Changing a minibinder against phosphoglycolate phosphatase

The target is phosphoglycolate phosphatase from an Oligoflexia bacterium.

Target sequence: MRYDSIIFDLDGTLWDMSSSEDMYPGVGLGLQMLARKHPLYIVSNCPKGYIEKFYRISGLGLLFKDQECYGNTGEMKAHNIKLVIERNQLKRPIYVGDTVGDGRAARACGIPFVHVRYGYALEAECEFAAQSFEEVVGYLLIP

Starting minibinder: MRSRRRRRRAEKKLEKALDVLKVRLLAELKEVDQEAANSDTEDPEEVAEEVEKARKEVYKEIGRQAAKAFRAYLKEVRRAQ

Here is the predicted structure of the unmutated complex.
Amino acid sequence: MRYDSIIFDLDGTLWDMSSSEDMYPGVGLGLQMLARKHPLYIVSNCPKGYIEKFYRISGLGLLFKDQECYGNTGEMKAHNIKLVIERNQLKRPIYVGDTVGDGRAARACGIPFVHVRYGYALEAECEFAAQSFEEVVGYLLIP
Amino acid sequence: MRSRRRRRRAEKKLEKALDVLKVRLLAELKEVDQEAANSDTEDPEEVAEEVEKARKEVYKEIGRQAAKAFRAYLKEVRRAQ
């Protein structure tokens, strides 16, 4: 396995909070498929309780082993990614996000980054650039 | 009931496609490594950079094929609604 765990951003990656709180196409079934192969996590720059709202609306909370957010810690995304990595003893995690800031956070943690191009930003240095969530799933389902 | 059965069939079809892609991935990565071993270029760092680049391209290509298989799975599951 190239990666032993997957850490997701939330807004702009799994769902679009700006319009209708809808998941992007393929997210629900894609996460279910990925969860069979990898433990899944969420790290987001969101208020306390926001990730739990996503779990309630999507029904997907049981797929995720752990989570962290700015509202819980008061810390920036790189710190929160590192917390999730350390407390879950992740060896080869990969971060999936949609902004340049997500890419900088992953680089600060020394982990690879999958940049989703359907979110809020256009360009970031990354291991893989995905034009859809289906491409995220395909790239991460191969070992 | 019928949607669960169709989803299970679609999942098995996807798993078979992924198994084929895993074999292809391993074969193509081995070919990249063997071509590097037979290279006339004598600079080890230049060879290592070319190998890393070539391996990344294999993963991207196989990943795109896996994405196509996953899209077919989604189409099958949605048909069964």

All structures and binding effects described here come from computation, not from measurement.

1. The first candidate combines R7Q, A66R and R78Y, and computed binding goes down. No reliable bound pose emerges, so only the old contacts can guide an explanation. In the starting design, binder R7 hydrogen-bonds to target Q32, binder R78 only grazes the target, and binder A66 lies against target G138. An alanine facing a glycine lets two helices come very close, and arginine may be too large for that space, though the other changes could also be responsible. The starting sequence remains the working design.

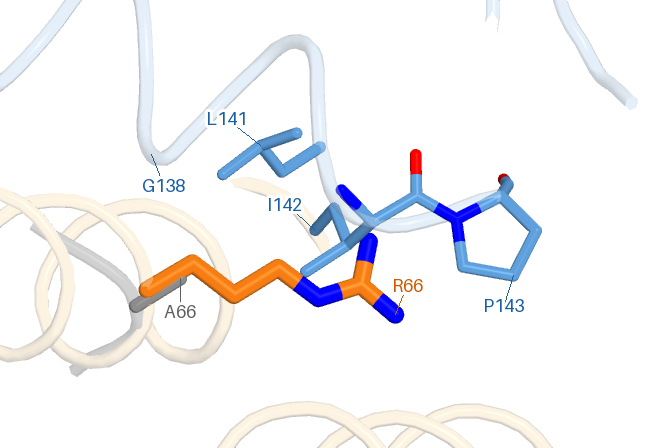
A66R near target G138, L141, I142 and P143, with the candidate overlaid on the earlier pose; in the close-ups the old side chain is gray, the new one orange and the target's residues blue. Each close-up shows one of several predicted models, with close polar atoms joined by dashes; a bond that most other predictions lack is treated as absent in the text.

2. Together, R7H, K60H and Y73K are predicted to be harmful, and the binder cannot be placed with confidence. In the working design, binder K60 rests on target F128, while the ring of binder Y73 covers target L29 and M33. Lysine at position 73 would put a charge on that nonpolar patch, and histidine at position 7 might not reach target Q32. The effects cannot be separated, and none of the changes is kept.

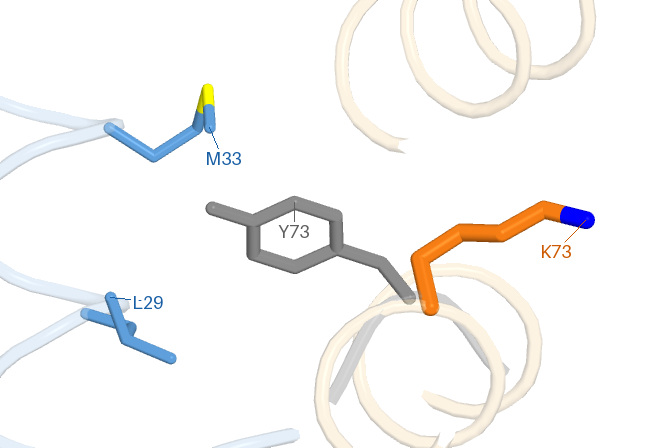
Y73K beside target L29 and M33, with the candidate superimposed on the earlier pose.

3. The combination of E11R, L25S and A67S is computed to be unfavorable, leaving the binding mode uncertain. Binder E11 forms a salt bridge with target R36 and also leans on target M33, so arginine here would turn an attraction into a likely repulsion. The serines add polar groups where binder L25 meets target P143 and binder A67 meets target E135. The charge reversal is a plausible cause, but this candidate does not isolate it. The working design stands.

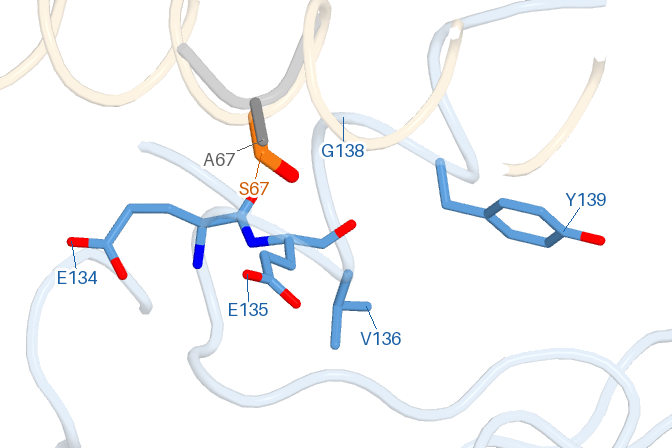
A67S near target E134, E135, G138 and Y139, shown on the earlier design's pose.

4. With E11D, K56Y and Y59E, computed binding goes down, and no dependable complex is obtained. Aspartate keeps the charge of binder E11 but is a carbon shorter, which may leave it short of target R36 and M33. Binder K56, in light contact with target E127, loses its positive charge. Binder Y59 gives up the ring that lies against target R2, and if glutamate offers any attraction to that arginine, it does not rescue the set. All three changes are dropped.

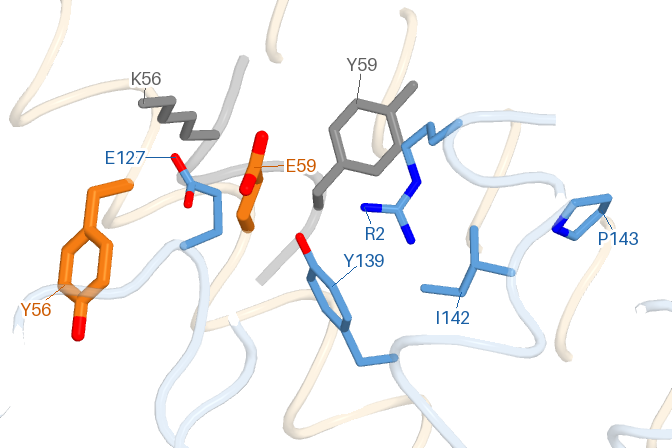
Y59E and K56Y with target R2, E127, Y139, I142 and P143.

5. R7V, L14T and F70M are jointly expected to reduce affinity, and the pose is too uncertain to interpret. In the working design, binder F70 fills a site made of target L29, G30, E134 and V137. A glycine in a helix leaves a flat hollow that suits an aromatic ring, and flexible methionine may fill it less well. Threonine also offers target M33 less nonpolar surface than binder L14 does, and valine cannot make the side-chain hydrogen bond of binder R7. This candidate is set aside.

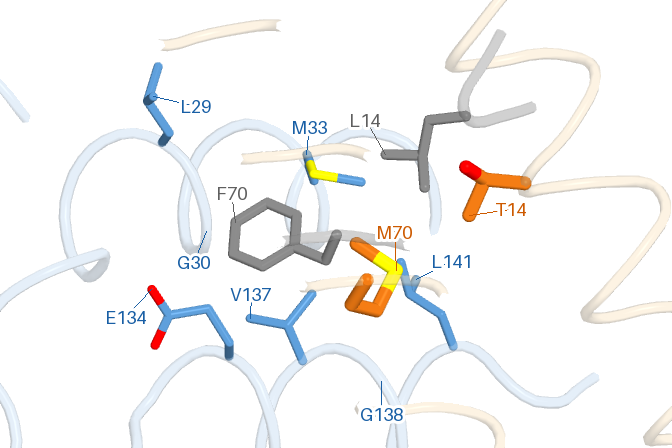
F70M and L14T with target L29, G30, M33, E134, V137 and L141.

6. On its own, E11N is predicted to be harmful. The model no longer settles on a pose, and this time a single change is responsible. Asparagine is neutral and shorter than glutamate, so it can neither form the salt bridge with target R36 nor extend as far along target M33. Along with the earlier arginine and aspartate candidates, this suggests that the position benefits from both negative charge and reach. The binder keeps E11.

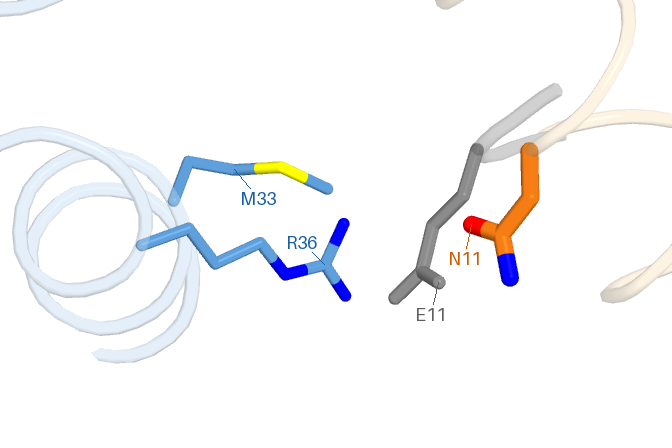
E11N beside target M33 and R36.

7. Computed binding goes down with L25V, which also lacks a trustworthy pose. Binder L25 touches target P143, the last residue of the target chain shown. Valine is still nonpolar, but it is shorter and less comfortable in a helix because it branches next to the backbone. Either property could matter, and the available contacts do not say which. Leucine stays.

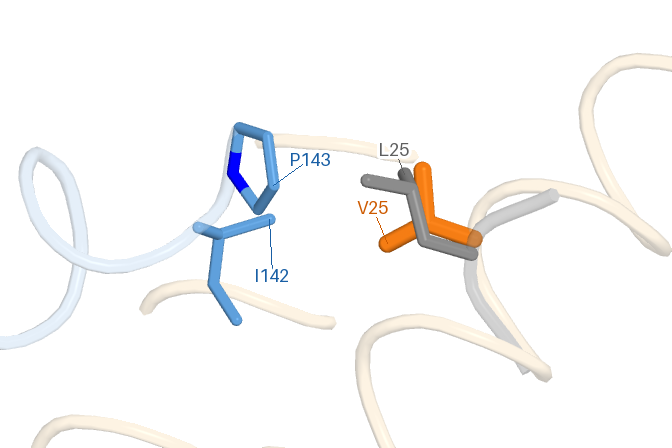
L25V next to target I142 and P143.

8. The next candidate carries E11R, L25F and I62L and is computed to be unfavorable, with no well-defined complex. Once more, a positive charge replaces the binder's partner for target R36. The other changes keep their nonpolar character but alter the shapes that meet the target's end, P143 for binder position 25 and I142 for binder position 62. The charge reversal could account for the result, so little is learned about those two. The working design is unchanged.

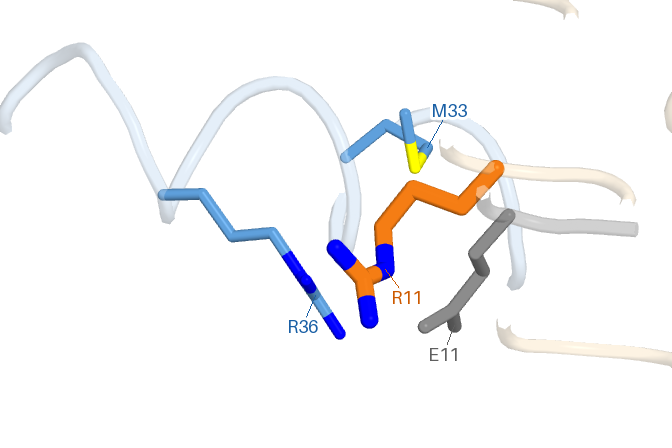
E11R facing target M33 and R36.

9. K56M alone is expected to reduce affinity, and the binder's placement becomes unreliable. Binder K56 only brushes target E127, so direct contact explains little. Methionine is similar in length but uncharged, and the tyrosine tried earlier is uncharged too. One reading is that a positive charge near target E127 helps even without close contact. The change is not adopted.

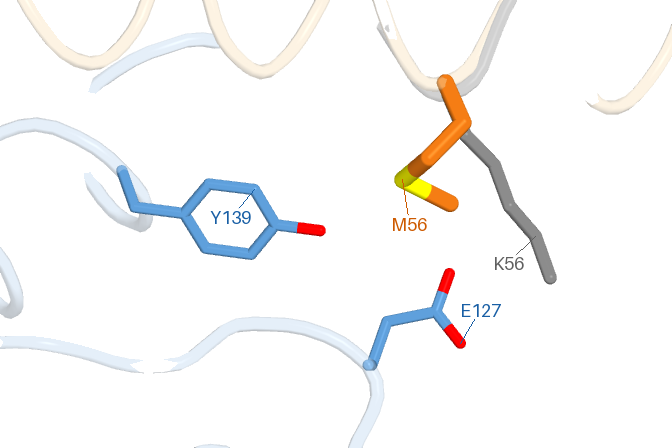
K56M near target E127 and Y139, with the candidate laid over the earlier pose.

10. When K22T, K56R and I62A are made together, computed binding goes up sharply. Binder T22 keeps the contact that lysine had with target P143, and binder R56 keeps both the positive charge and the light touch on target E127. Binder A62 only skims target I142, where isoleucine pressed against it. The contacts therefore show no obvious gain. Smaller side chains may let the target's end settle more easily against the binder, but no single change can be given the credit. This candidate becomes the working design.

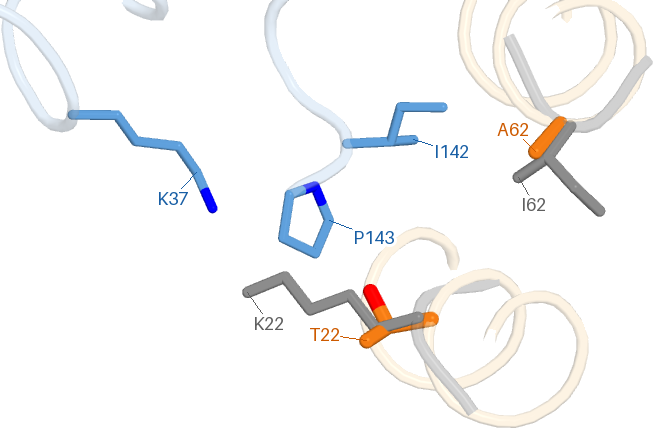
K22T and I62A with target K37, I142 and P143.

11. L18V is predicted to be helpful. Binder V18 sits against target L141 just as leucine did, and the differences appear around it. Binder L14 gains contact with target M33, and binder Y59 and A62 close in on target I142, while binder L25 loses its contact with target P143. Trimming this side chain seems to allow a small shift that improves the neighboring fit. V18 joins the working design.

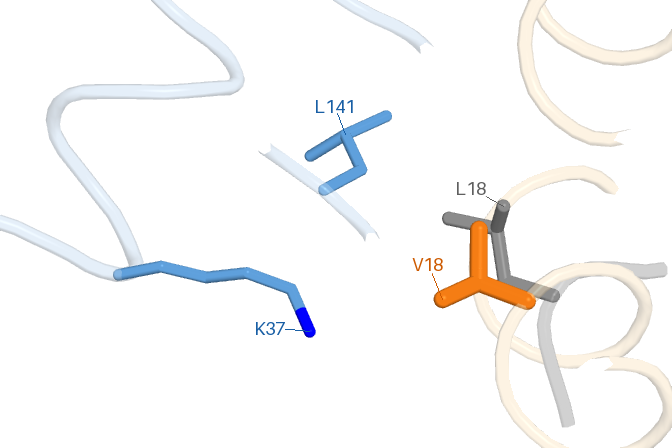
L18V beside target K37 and L141.

12. A62E, A67G and Y73R together are computed to be strongly unfavorable. Binder E62 hardly meets target I142, G67 loosens the contact with target E135, and R73 makes no lasting contact where tyrosine covered target L29 and M33. The losses spread, as binder Y59 and A66 leave target I142 and binder L74 leaves target L29. New contacts, including binder L14 with target L141 and binder R64 with target F128, do not make up for them. Charges on two nonpolar patches are a likely cause, and glycine may also weaken the helix. None of these changes is carried forward.

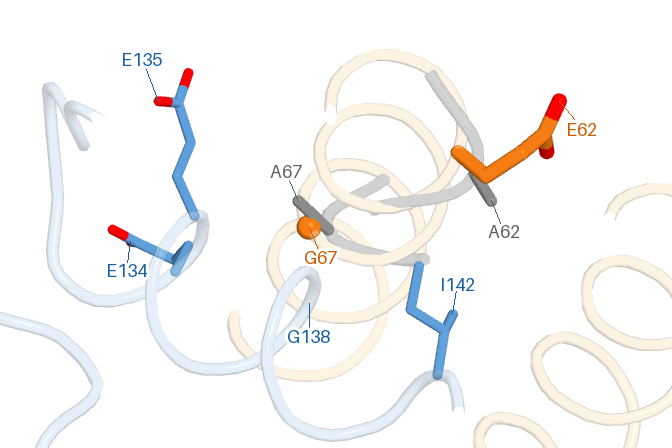
A67G and A62E with target E134, E135, G138 and I142.

13. K60G is expected to enhance affinity. Binder K60 lay against target F128, whereas glycine makes only faint contact with F128 and Y139. Binder R64, one helical turn along, now takes over the contact with F128, and binder L14 reaches target L141. Glycine usually costs helix stability, so the benefit probably comes from the room it frees. The same new contacts appeared in the previous candidate, but here they come without the losses around target I142 and L29. The working design takes on G60.

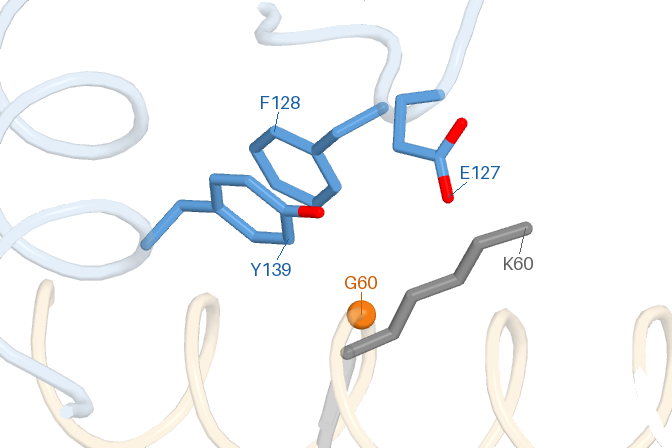
K60G near target E127, F128 and Y139.

14. The set R7Q, L14I and L74A is predicted to be harmless, with no clear gain either. Binder Q7 does not hold the hydrogen bond to target Q32, and I14 keeps target M33 but not L141. Binder A74 only grazes target L29, where leucine also reached G26 and E134, and binder Y73 slips off L29. Meanwhile, binder F70 extends to target G26 and M33, which may offset these losses. The working design is retained.

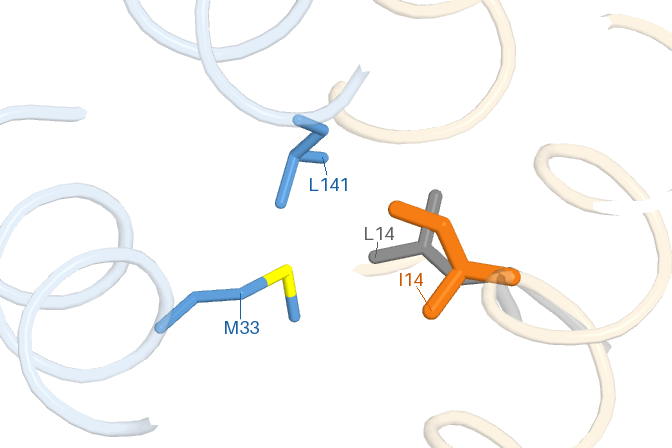
L14I between target M33 and L141.

15. With Y59F, computed binding goes down. Binder F59 contacts target R2 and I142 just as tyrosine does, so the contacts do not explain the drop. The only chemical difference is the hydroxyl group, which may suit the polar surroundings of target R2, although no hydrogen bond is identified. Tyrosine is kept.

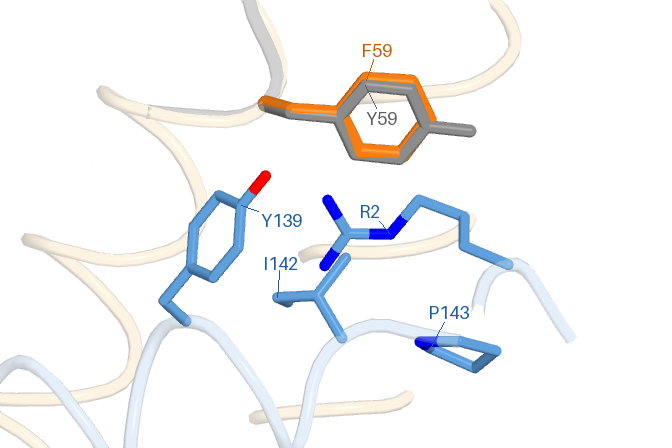
Y59F with target R2, Y139, I142 and P143.

16. A66R, L74N and R78Q are together expected to reduce affinity greatly, and no credible pose remains. Binder A66 fits closely against target G138 and I142, where arginine would probably crowd the interface, as suspected in the first candidate. Asparagine makes position 74 polar where leucine meets target G26, L29 and E134. Binder R78 has no stable contact to lose. Position 74 accepted alanine in an earlier combination, so A66R is the stronger suspect, though it is never tested alone. The candidate is discarded.

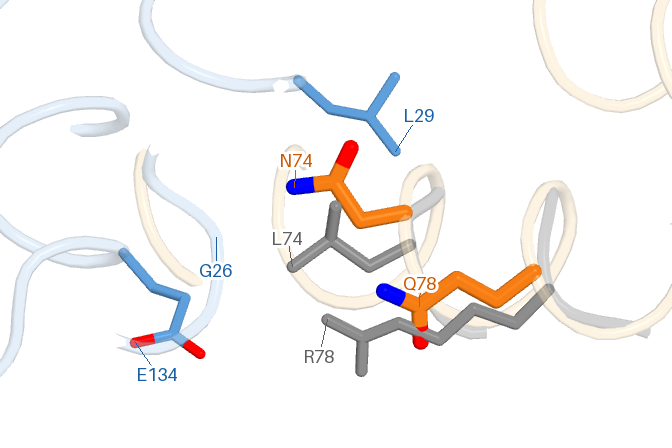
L74N and R78Q near target G26, L29 and E134, with the candidate placed on the earlier pose.

The best design overall is candidate 13, which carries L18V, K22T, K56R, K60G and I62A. It is predicted to bind far better than the starting design, and its interface is modelled with confidence.

Final minibinder: MRSRRRRRRAEKKLEKAVDVLTVRLLAELKEVDQEAANSDTEDPEEVAEEVEKARREVYGEAGRQAAKAFRAYLKEVRRAQ

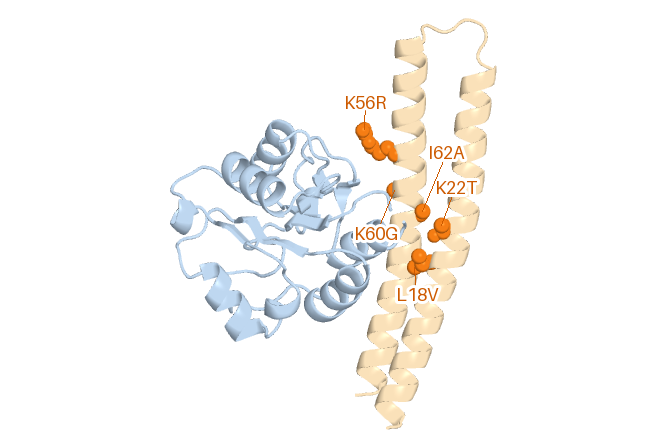
The whole final complex, with the target in pale blue, the binder in pale orange and the side chains that differ from the start as orange spheres.

For this target, the predictions favor a nonpolar core presented by the binder's two helices. Binder F70 sits among target L29, G30, E134 and V137, with binder Y73, L74 and V77 gathered around target L29 and binder L14 spanning target M33 and L141. Aromatic rings at positions 70 and 73 appear worth keeping, although both were only replaced in combinations. The L74 contacts and the hydrogen bond from binder R7 to target Q32 seem more negotiable.

Along the target's last helix and tail, the predictions favor compact side chains. These are binder V18 against target L141, T22 against P143, A62 against I142, A66 against G138 and A67 against E135. Glycine at binder position 60 is favored too, with binder R64 covering target F128. Smaller is not always better, since leucine outscores valine at position 25 in the starting design, and position 59 prefers tyrosine with its hydroxyl beside target R2 and I142.

Around this core, the predictions favor complementary charges. Binder E11 and E15 pair with target R36, and in the final model binder R56 forms a salt bridge with target E127. They argue against removing the charge at binder position 11 or 56 and, less directly, against bulk at position 66 or charged side chains on the nonpolar patches under positions 62 and 73.